# Designing an antibody against a cyanobacterial Hfq-related protein

A tyrosine in a target loop is the landmark of this site, with both antibody chains gathered around it. The target is an Hfq-related domain-containing protein from Cyanophyceae, and the binder is an antibody Fv. All structures and binding effects here are calculated, and none is measured.

Target sequence: MSTELDVKLPSFRQLQTLIQEESEVEIKLITNDLLVGKVRWQDNFCICLLDHYDQPTIVWKQAIVFLKPKP

Starting design: VH: EVQLVQSGGDLVQPGGSLRLSCAVSGFTISDYVMTWVRQAPGRGLEWVSLILVSGKTHYADSVKGRFTISRDNSKNTLYLQMNSLRVEDTAVYYCARVQPSGIGKWPIYYWGQGTLVTVSS VL: DIQMTQSPSALSASVGDRVTITCQASQDVVFFLNWYQQKPGKAPKLLIYDASKLQTGVPSRFSGGGSGTDFTFTISSLQPEDIATYYCHQDRRYPQTFGQGTKVELK

Predicted starting complex, target first:
């Protein structure tokens, strides 16, 4: 398993664009929980989601069913 | 035991000033998002202001520039400084704690008892 | 600003009736929609948060549904103690906003 950041992946590149644009996203977790917020940062395994009360949650990417940009 | 005890309501003339207080117990005020909600007599609820854990503030357009939300962590007390008061500011004012209820979920759960502010000449 | 429109503004119902209140947001609020009960002279009480989740200690006859812009609040069997005014509330965007309220009375 590589610990290096793989910036070539389309999923990584698209998420990086959402971070740079400060776009809000909707995230469905494998627990069936729905989260909404802005992604502050990402690495190979995780994202940091900032909610509308400025509270961070680190979410493991493997726990995400889908991530959908919100207009 | 969480308690929010309000004080500072009064009758004031238009253009006057008043400071509302909300003394809290059972929690440390700086650890939570705090909010003010008001209700004019016979009318619905109106969100007024809130202060985030970081200290960042937000205001309704109708009060922006006239009202200031603040907290004094040493006194465990929330304040609403109201300046340039207008007749339409007449309401019962509630302080409340925004309760984390899971990841990304912040409903208003704990409320003060309300205090009446009357603005009339 | 996101406007919240409740329907109806008032209703009369008998004990045991099913009561339904709707709330429409002028913009998408996803699930960031809460329902409060308020009795005269009292602070509001949270019943439903996140559109459909029942707050601890709230009777199961209360329920909520919907997402996006169209939401419902239901009392499956009205009890005398449910006579109150009910408010929806969005906290997705600042300024946070409430519906105008729905007054529920006994017939």
């Amino acid at each position: 398993m590589s610990t290096e950041l793989d910036v070539k992946l389309p999923s990584f590149r698209q998420l990086q664009t959402l971070i740079q644009e400060e776009s809000e996203v909707e995230i469905k977790l494998i627990t069936n929980d729905l989260l909404v917020g802005k992604v502050r940062w990402q690495d190979n395994f995780c994202i940091c989601l900032l909610d509308h009360y400025d509270q961070p949650t680190i979410v493991w990417k493997q726990a995400i069913v889908f991530l959908k940009p919100k207009p | 035991e969480v308690q929010l005890v309000q004080s500072g309501g009064d009758l004031v003339q238009p253009g006057g000033s008043l400071r509302l207080s909300c003394a809290v117990s059972g929690f440390t005020i700086s650890d939570y998002v705090m909010t003010w909600v008001r209700q004019a007599p016979g009318r619905g609820l109106e969100w007024v202001s809130l202060i985030l854990v970081s200290g960042k503030t937000h205001y309704a357009d109708s009060v922006k520039g006239r009202f200031t939300i603040s907290r004094d962590n040493s006194k465990n007390t929330l304040y609403l400084q109201m300046n340039s008061l207008r007749v339409e500011d007449t309401a019962v004012y509630y302080c409340a704690r925004v309760q984390p209820s899971g990841i990304g979920k912040w409903p208003i759960y704990y409320w003060g008892q309300g205090t009446l502010v009357t603005v009339s000449s | 600003d996101i406007q919240m429109t409740q329907s109806p503004s008032a209703l009369s119902a008998s004990v045991g009736d099913r009561v339904t209140i709707t709330c429409q947001a002028s913009q998408d609020v996803v699930f960031f929609l809460n329902w409060y009960q308020q009795k005269p002279g009292k602070a509001p009480k949270l019943l439903i948060y996140d559109a459909s989740k029942l707050q601890t200690g709230v009777p199961s006859r209360f329920s909520g549904g919907g997402s996006g812009t169209d939401f419902t609040f239901t009392i499956s069997s009205l009890q005398p103690e449910d006579i109150a005014t009910y408010y929806c509330h969005q906290d997705r965007r600042y300024p946070q906003t409430f519906g105008q309220g729905t007054k529920v009375e006994l017939k």

H: and L: mark the binder's heavy and light chains; unprefixed residues belong to the target. Numbering runs sequentially along each chain, without an antibody numbering scheme.

That tyrosine, Tyr53, initially rests against H:Val33, H:Leu50, H:Leu52, H:Val98 and H:Trp106, and hydrogen-bonds to L:Asp91 and L:Gln96. Nearby, Leu34, Leu35 and Val36 offer a hydrophobic strand, while Glu24 and Lys70 form salt bridges with the light chain. Each mutant is compared with the working design, the best so far.

## 1. L:Tyr94→Lys and L:Gln96→Thr

What happens when these CDR-L3 residues change together?

Prediction: The pair is deleterious. L:Tyr94 grazed His52 and Tyr53, and L:Gln96 hydrogen-bonded to Tyr53. Threonine may be too short for that bond, but the mutant has no reliable pose, and neither change can be singled out.

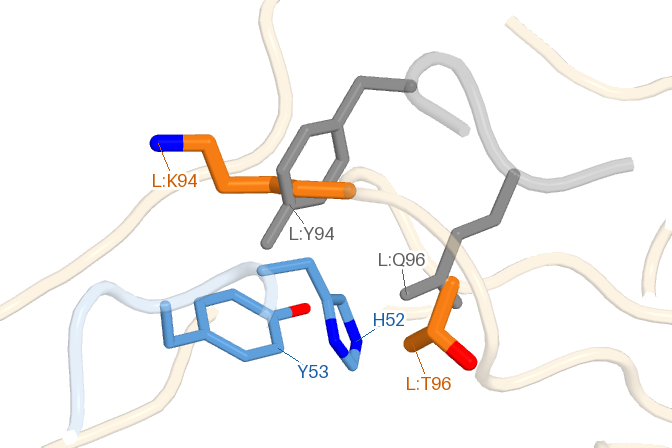
L:Tyr94→Lys and L:Gln96→Thr near His52 and Tyr53, with old side chains gray, new ones orange and target residues blue. These views use one predicted model apiece and draw its polar contacts as dashes; the description keeps to bonds found in a majority of the models.

## 2. H:Ile103→Phe and H:Lys105→Ser

How does CDR-H3 respond to this pair?

Prediction: The effect is strongly deleterious. H:Ile103 lay against Leu35 and Thr57, while H:Lys105 had no lasting contact. Phenylalanine might crowd the strands, though an uncertain pose and two simultaneous changes leave the cause open.

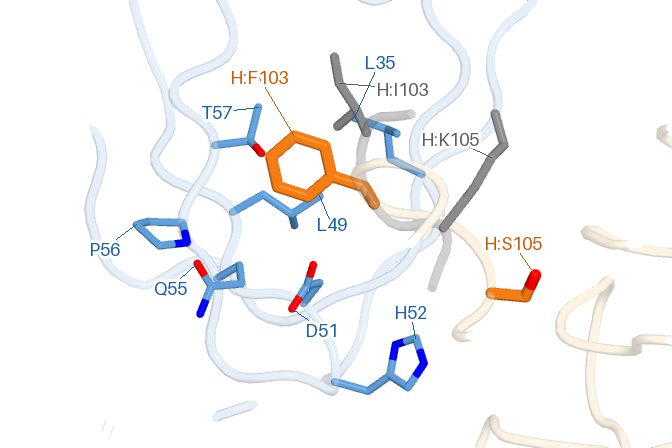
H:Ile103→Phe and H:Lys105→Ser laid onto the earlier pose, near Leu35, Gln55 and Thr57.

## 3. L:Val30→Ile

Does an extra carbon matter in CDR-L1?

Prediction: The change is neutral. Isoleucine keeps valine's contact with Val36 and also reaches Lys70, apparently to little effect.

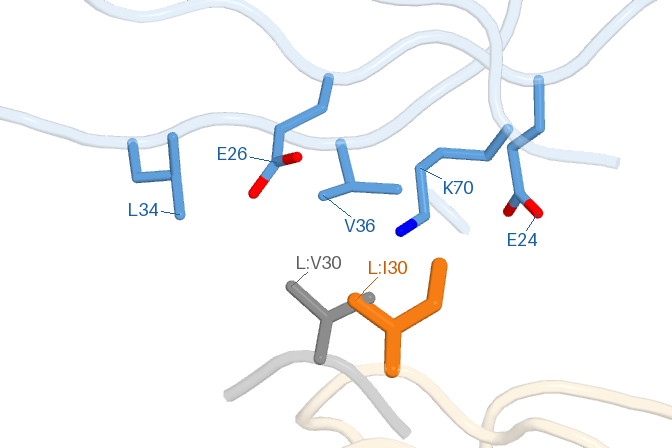
L:Val30→Ile near Val36 and Lys70.

## 4. H:Ile103→Pro

What does proline do within CDR-H3?

Prediction: It is beneficial, and this mutant becomes the working design. Proline still meets Leu35 but gives up Thr57. Losing a contact hardly explains a gain; perhaps the ring steadies the loop by restricting its backbone.

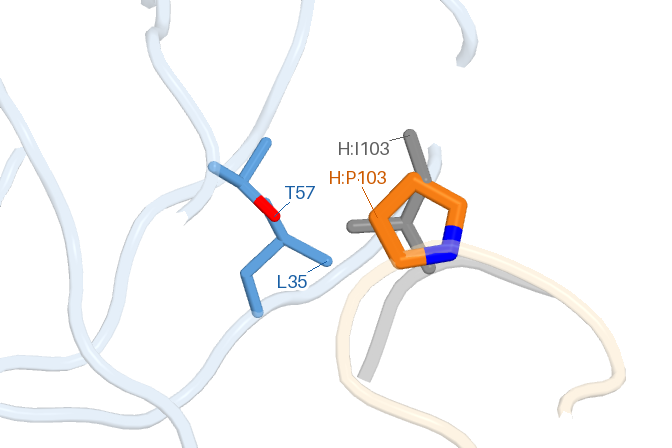
H:Ile103→Pro beside Leu35 and Thr57.

## 5. L:Phe31→Trp and L:Phe32→Ser

What if one CDR-L1 side chain grows and its neighbor shrinks?

Prediction: Together they are neutral. L:Trp31 keeps Leu34 and trades Val36 for Asp33, while L:Ser32 abandons Val36 and His52. L:Asp91 loses Tyr53 and L:Asp28 nears the like-charged Glu26, but L:Val30 settles against Leu34 and Val36, possibly compensating.

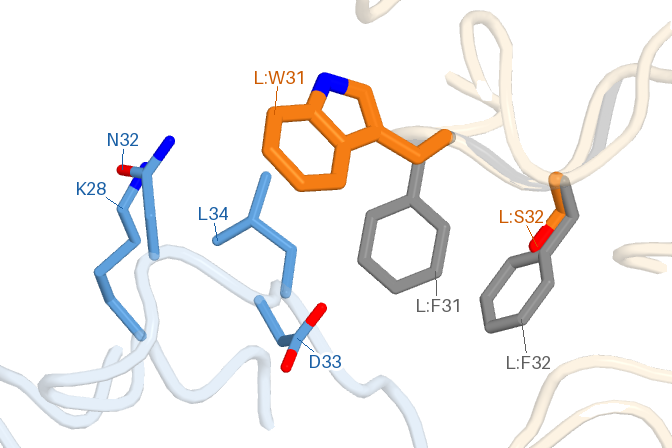
L:Phe31→Trp and L:Phe32→Ser near Asp33 and Leu34, with the old binder laid onto the new pose.

## 6. L:Arg92→Pro

How does proline fare in CDR-L3?

Prediction: Here it is deleterious. The salt bridge to Glu24 disappears, and proline only brushes His52. L:Asp91 also releases Tyr53, and L:Arg93 approaches the positive Lys70. A new hydrogen bond from L:Tyr94 to the His52 backbone seems insufficient compensation.

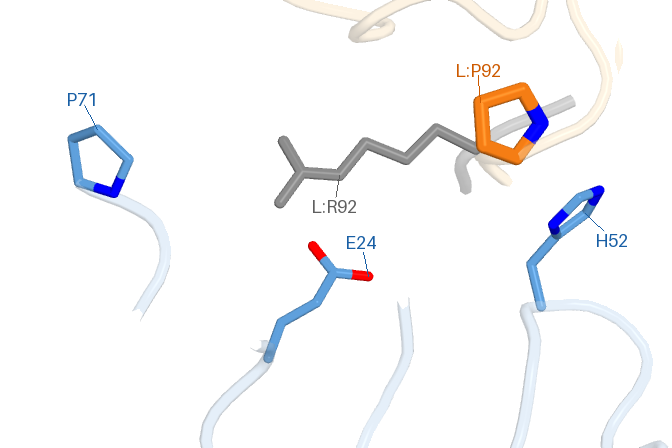
L:Arg92→Pro near Glu24 and His52.

## 7. L:Tyr94→Asp

What does an acid do at this position?

Prediction: The change is strongly deleterious. Aspartate presses against Tyr53, which tyrosine only skimmed. Contacts rearrange: H:Val33 and H:Val98 lose Tyr53, H:His58 gains it, and H:Leu52 moves from Asp54 to Gln55. A charge beside the ring may disturb how it sits.

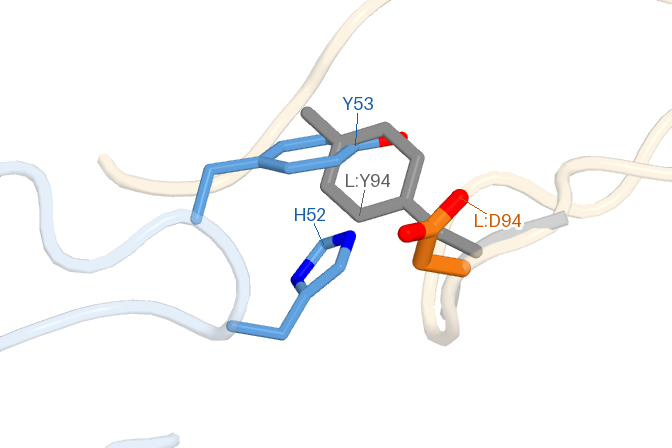
L:Tyr94→Asp near His52 and Tyr53, with the old binder laid onto the new pose.

## 8. L:Phe31→Asn

What follows from a polar residue facing the hydrophobic strand?

Prediction: The outcome is neutral. Phenylalanine covered Leu34 and Val36, whereas asparagine scarcely reaches Leu34, and L:Asp91 loses Tyr53. L:Val30 takes over both strand contacts and H:Lys105 hydrogen-bonds to the Leu34 backbone, which may balance the losses.

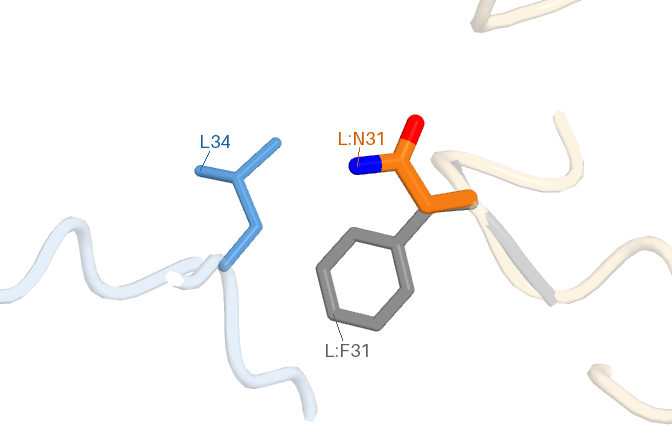
L:Phe31→Asn beside Leu34, with the old binder laid onto the new pose.

## 9. H:Leu52→Phe

How does a ring compare with leucine in CDR-H2?

Prediction: The swap is neutral. Both side chains lie against Tyr53 and Asp54, suggesting room for either shape. L:Tyr94 adds a hydrogen bond to the His52 backbone without evident benefit.

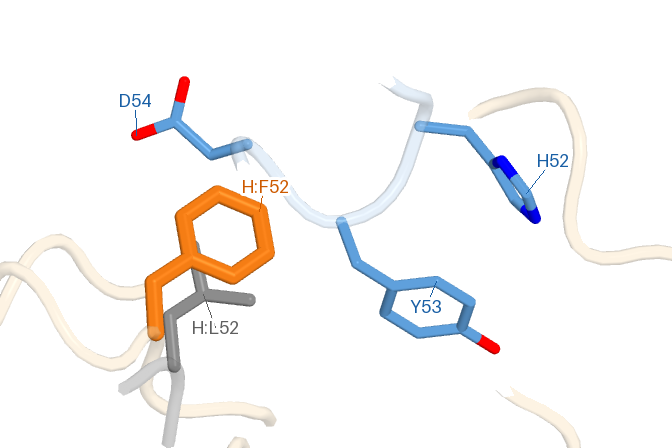
H:Leu52→Phe near Tyr53 and Asp54.

## 10. H:Leu50→Trp

And a larger ring, two positions earlier?

Prediction: This is strongly deleterious. Tryptophan touches Tyr53 as leucine did, but L:Asp91 loses its hydrogen bond and packing there. Mutants 5 and 8 tolerated that loss, so crowding by the bulky ring may be the greater problem.

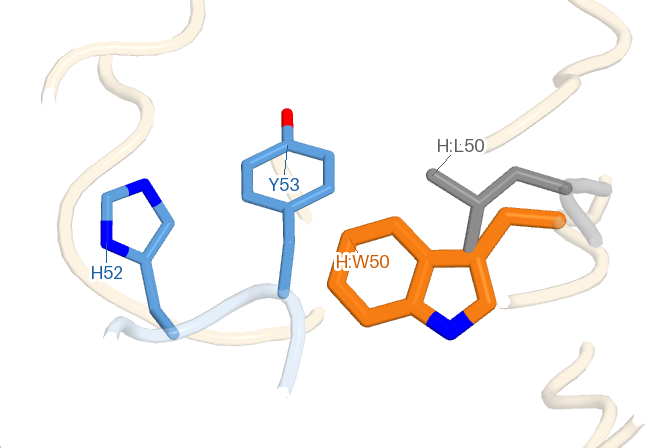
H:Leu50→Trp near His52 and Tyr53.

## 11. L:Gln96→Tyr

What happens when tyrosine faces tyrosine?

Prediction: A strongly deleterious effect follows. Glutamine's hydrogen bond to Tyr53 gives way to packing, and L:Asp91 no longer nestles against that ring. The position seems to need a slimmer polar partner.

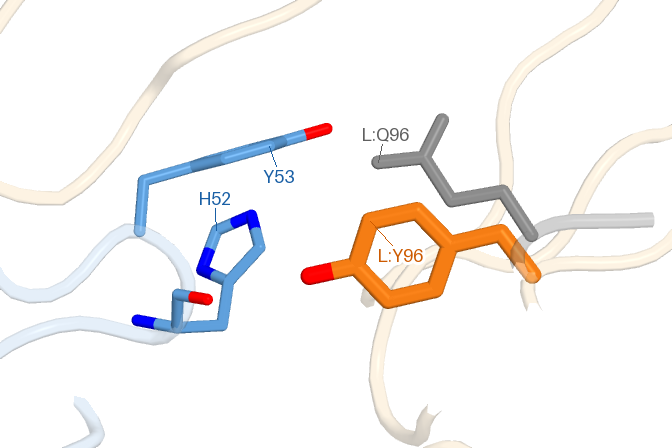
L:Gln96→Tyr near His52 and Tyr53.

## 12. H:Trp106→Met and L:Tyr94→Trp

What if tryptophan leaves CDR-H3 and enters CDR-L3?

Prediction: The combination is deleterious. H:Trp106 has no stable contact in the working design, whereas methionine meets Tyr53 and Gln55. L:Trp94 leans more fully on Tyr53, and the H:Gly104 backbone hydrogen-bonds to Asp51, but H:Leu50 loses Tyr53. Added contacts need not help, and either change could be responsible.

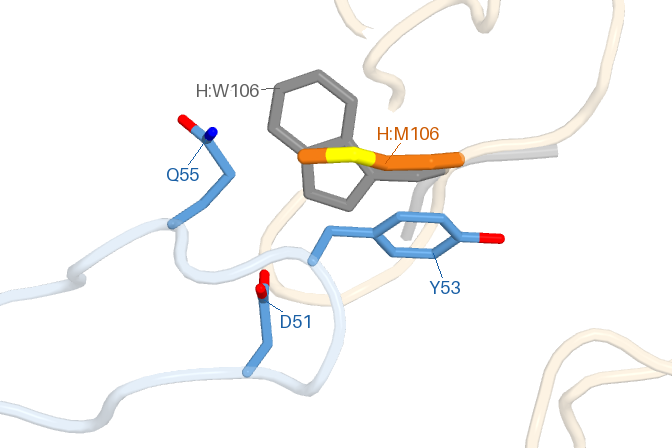
H:Trp106→Met near Asp51, Tyr53 and Gln55.

## 13. H:Leu50→Gly

What about removing this side chain entirely?

Prediction: Removal is deleterious. Glycine cannot replace leucine's contact with Tyr53, and L:Asp91 lets go too, although L:Tyr94 moves in. Taken with tryptophan, this suggests that an intermediate size fits best.

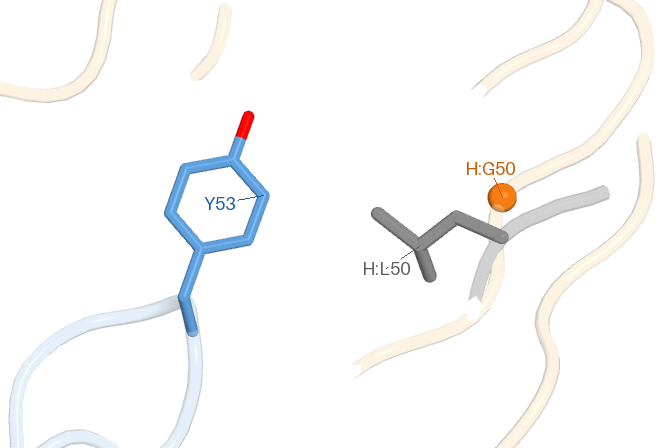
H:Leu50→Gly beside Tyr53.

## 14. H:Pro107→Lys

Does a CDR-H3 residue away from the target matter?

Prediction: The change is beneficial and is carried forward. Neither proline nor lysine makes a lasting contact, but H:Lys105 now hydrogen-bonds to the Leu34 backbone and H:Trp106 rests on Asp51. Releasing proline's constraint may let these neighbors settle.

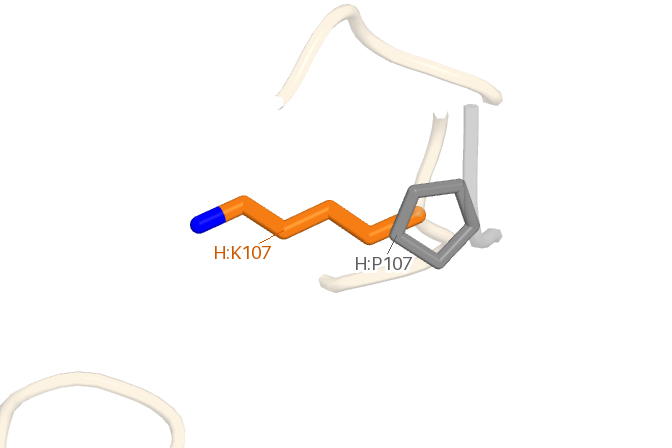
H:Pro107→Lys, with no target residue close enough to draw.

## 15. H:Gly104→Tyr and H:Trp106→Lys

What comes of redistributing bulk along CDR-H3?

Prediction: The net effect is neutral. H:Gly104 had only glancing contacts, while H:Trp106 hydrogen-bonded to Asp51 and lay against Tyr53 and Gln55. Neither replacement engages the target, and H:Val98 and H:Lys105 lose contacts. Perhaps offsetting this, H:Pro100 meets Tyr53 and Gln55, and the H:Ser101 backbone hydrogen-bonds to Gln55.

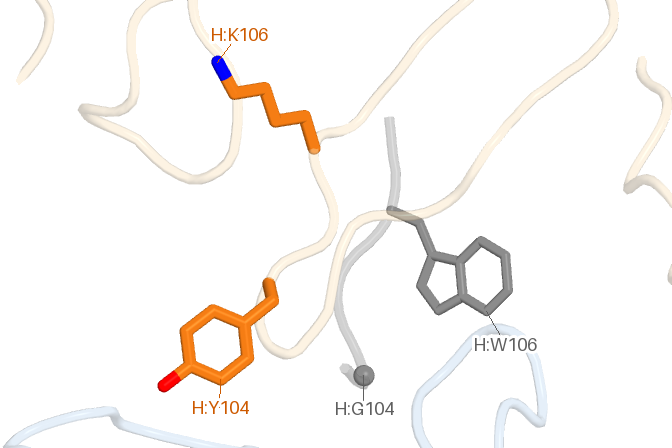
H:Gly104→Tyr and H:Trp106→Lys, with the old binder laid onto the new pose and no target residue close enough to draw.

## 16. L:Arg92→Tyr

How does tyrosine compare with arginine opposite Glu24?

Prediction: It is neutral. The salt bridge becomes a hydrogen bond, with added packing against Glu24 and Val36. Unlike proline, tyrosine still engages the acid, which may explain the tolerance.

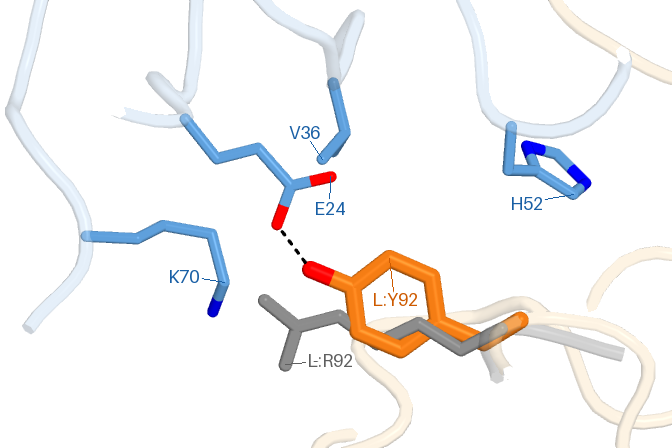
L:Arg92→Tyr near Glu24 and Val36.

## 17. H:Trp106→Glu and L:Arg92→Tyr

What if that tyrosine accompanies an acid in CDR-H3?

Prediction: The pair is beneficial and becomes the working design. L:Tyr92 again hydrogen-bonds to Glu24, while H:Glu106 gives up tryptophan's contacts with Asp51, Tyr53 and Gln55. H:Pro100 and H:Ser101 engage as in mutant 15; H:Leu50 and H:Val98 leave Tyr53, and H:Lys105 leaves Leu34. Since L:Arg92→Tyr alone is neutral, glutamate appears to supply the gain in this background. The similar rearrangement in mutant 15 is neutral, so contacts do not fully explain it.

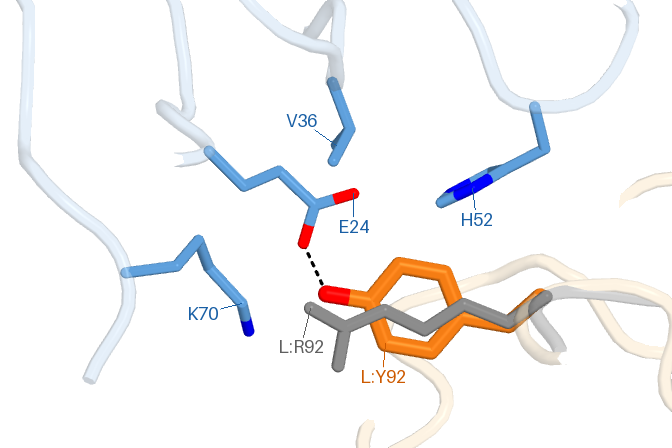
L:Arg92→Tyr near Glu24, Val36 and His52.

## What the target wants

The best design is mutant 17, carrying H:Ile103→Pro, H:Trp106→Glu, H:Pro107→Lys and L:Arg92→Tyr. It is predicted to be far better than the start, with moderate confidence in its modelled interface.

Final design: VH: EVQLVQSGGDLVQPGGSLRLSCAVSGFTISDYVMTWVRQAPGRGLEWVSLILVSGKTHYADSVKGRFTISRDNSKNTLYLQMNSLRVEDTAVYYCARVQPSGPGKEKIYYWGQGTLVTVSS VL: DIQMTQSPSALSASVGDRVTITCQASQDVVFFLNWYQQKPGKAPKLLIYDASKLQTGVPSRFSGGGSGTDFTFTISSLQPEDIATYYCHQDYRYPQTFGQGTKVELK

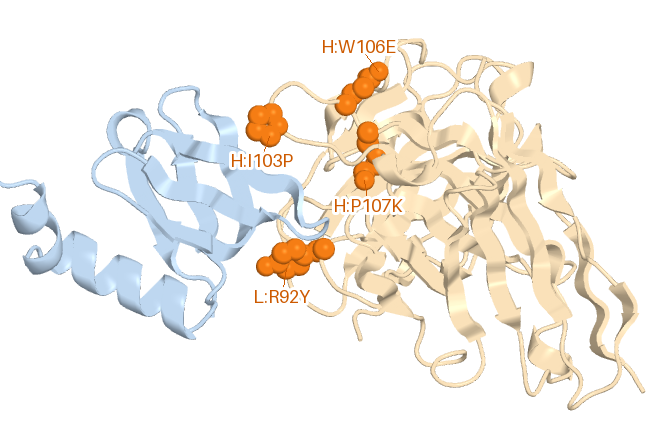
The final complex, with the target pale blue, the binder pale orange and side chains that differ from the start as orange spheres.

The predictions favor enclosing Tyr53 with nonpolar side chains at H:Val33, H:Leu52 and H:Pro100, and hydrogen-bonding partners at L:Asp91 and L:Gln96. Keeping H:Leu50 and L:Tyr94 is also favored, although the leucine's direct contact eventually disappears.

Around this center, H:Pro103, L:Phe31 and L:Phe32 cover the hydrophobic strand, where CDR-L1 tolerates some variation. L:Tyr92 and L:Arg93 offer hydrogen-bond donors to Glu24, L:Asp28 pairs with Lys70, and H:Lys56 with Asp54. H:Ser101 and H:Lys105 hydrogen-bond to Gln55.

The predictions disfavor tryptophan or glycine in place of H:Leu50, tyrosine for L:Gln96, aspartate for L:Tyr94 and proline for L:Arg92. They favor preserving the fit around Tyr53 while adjusting CDR-H3, including residues that make no steady contact with the target.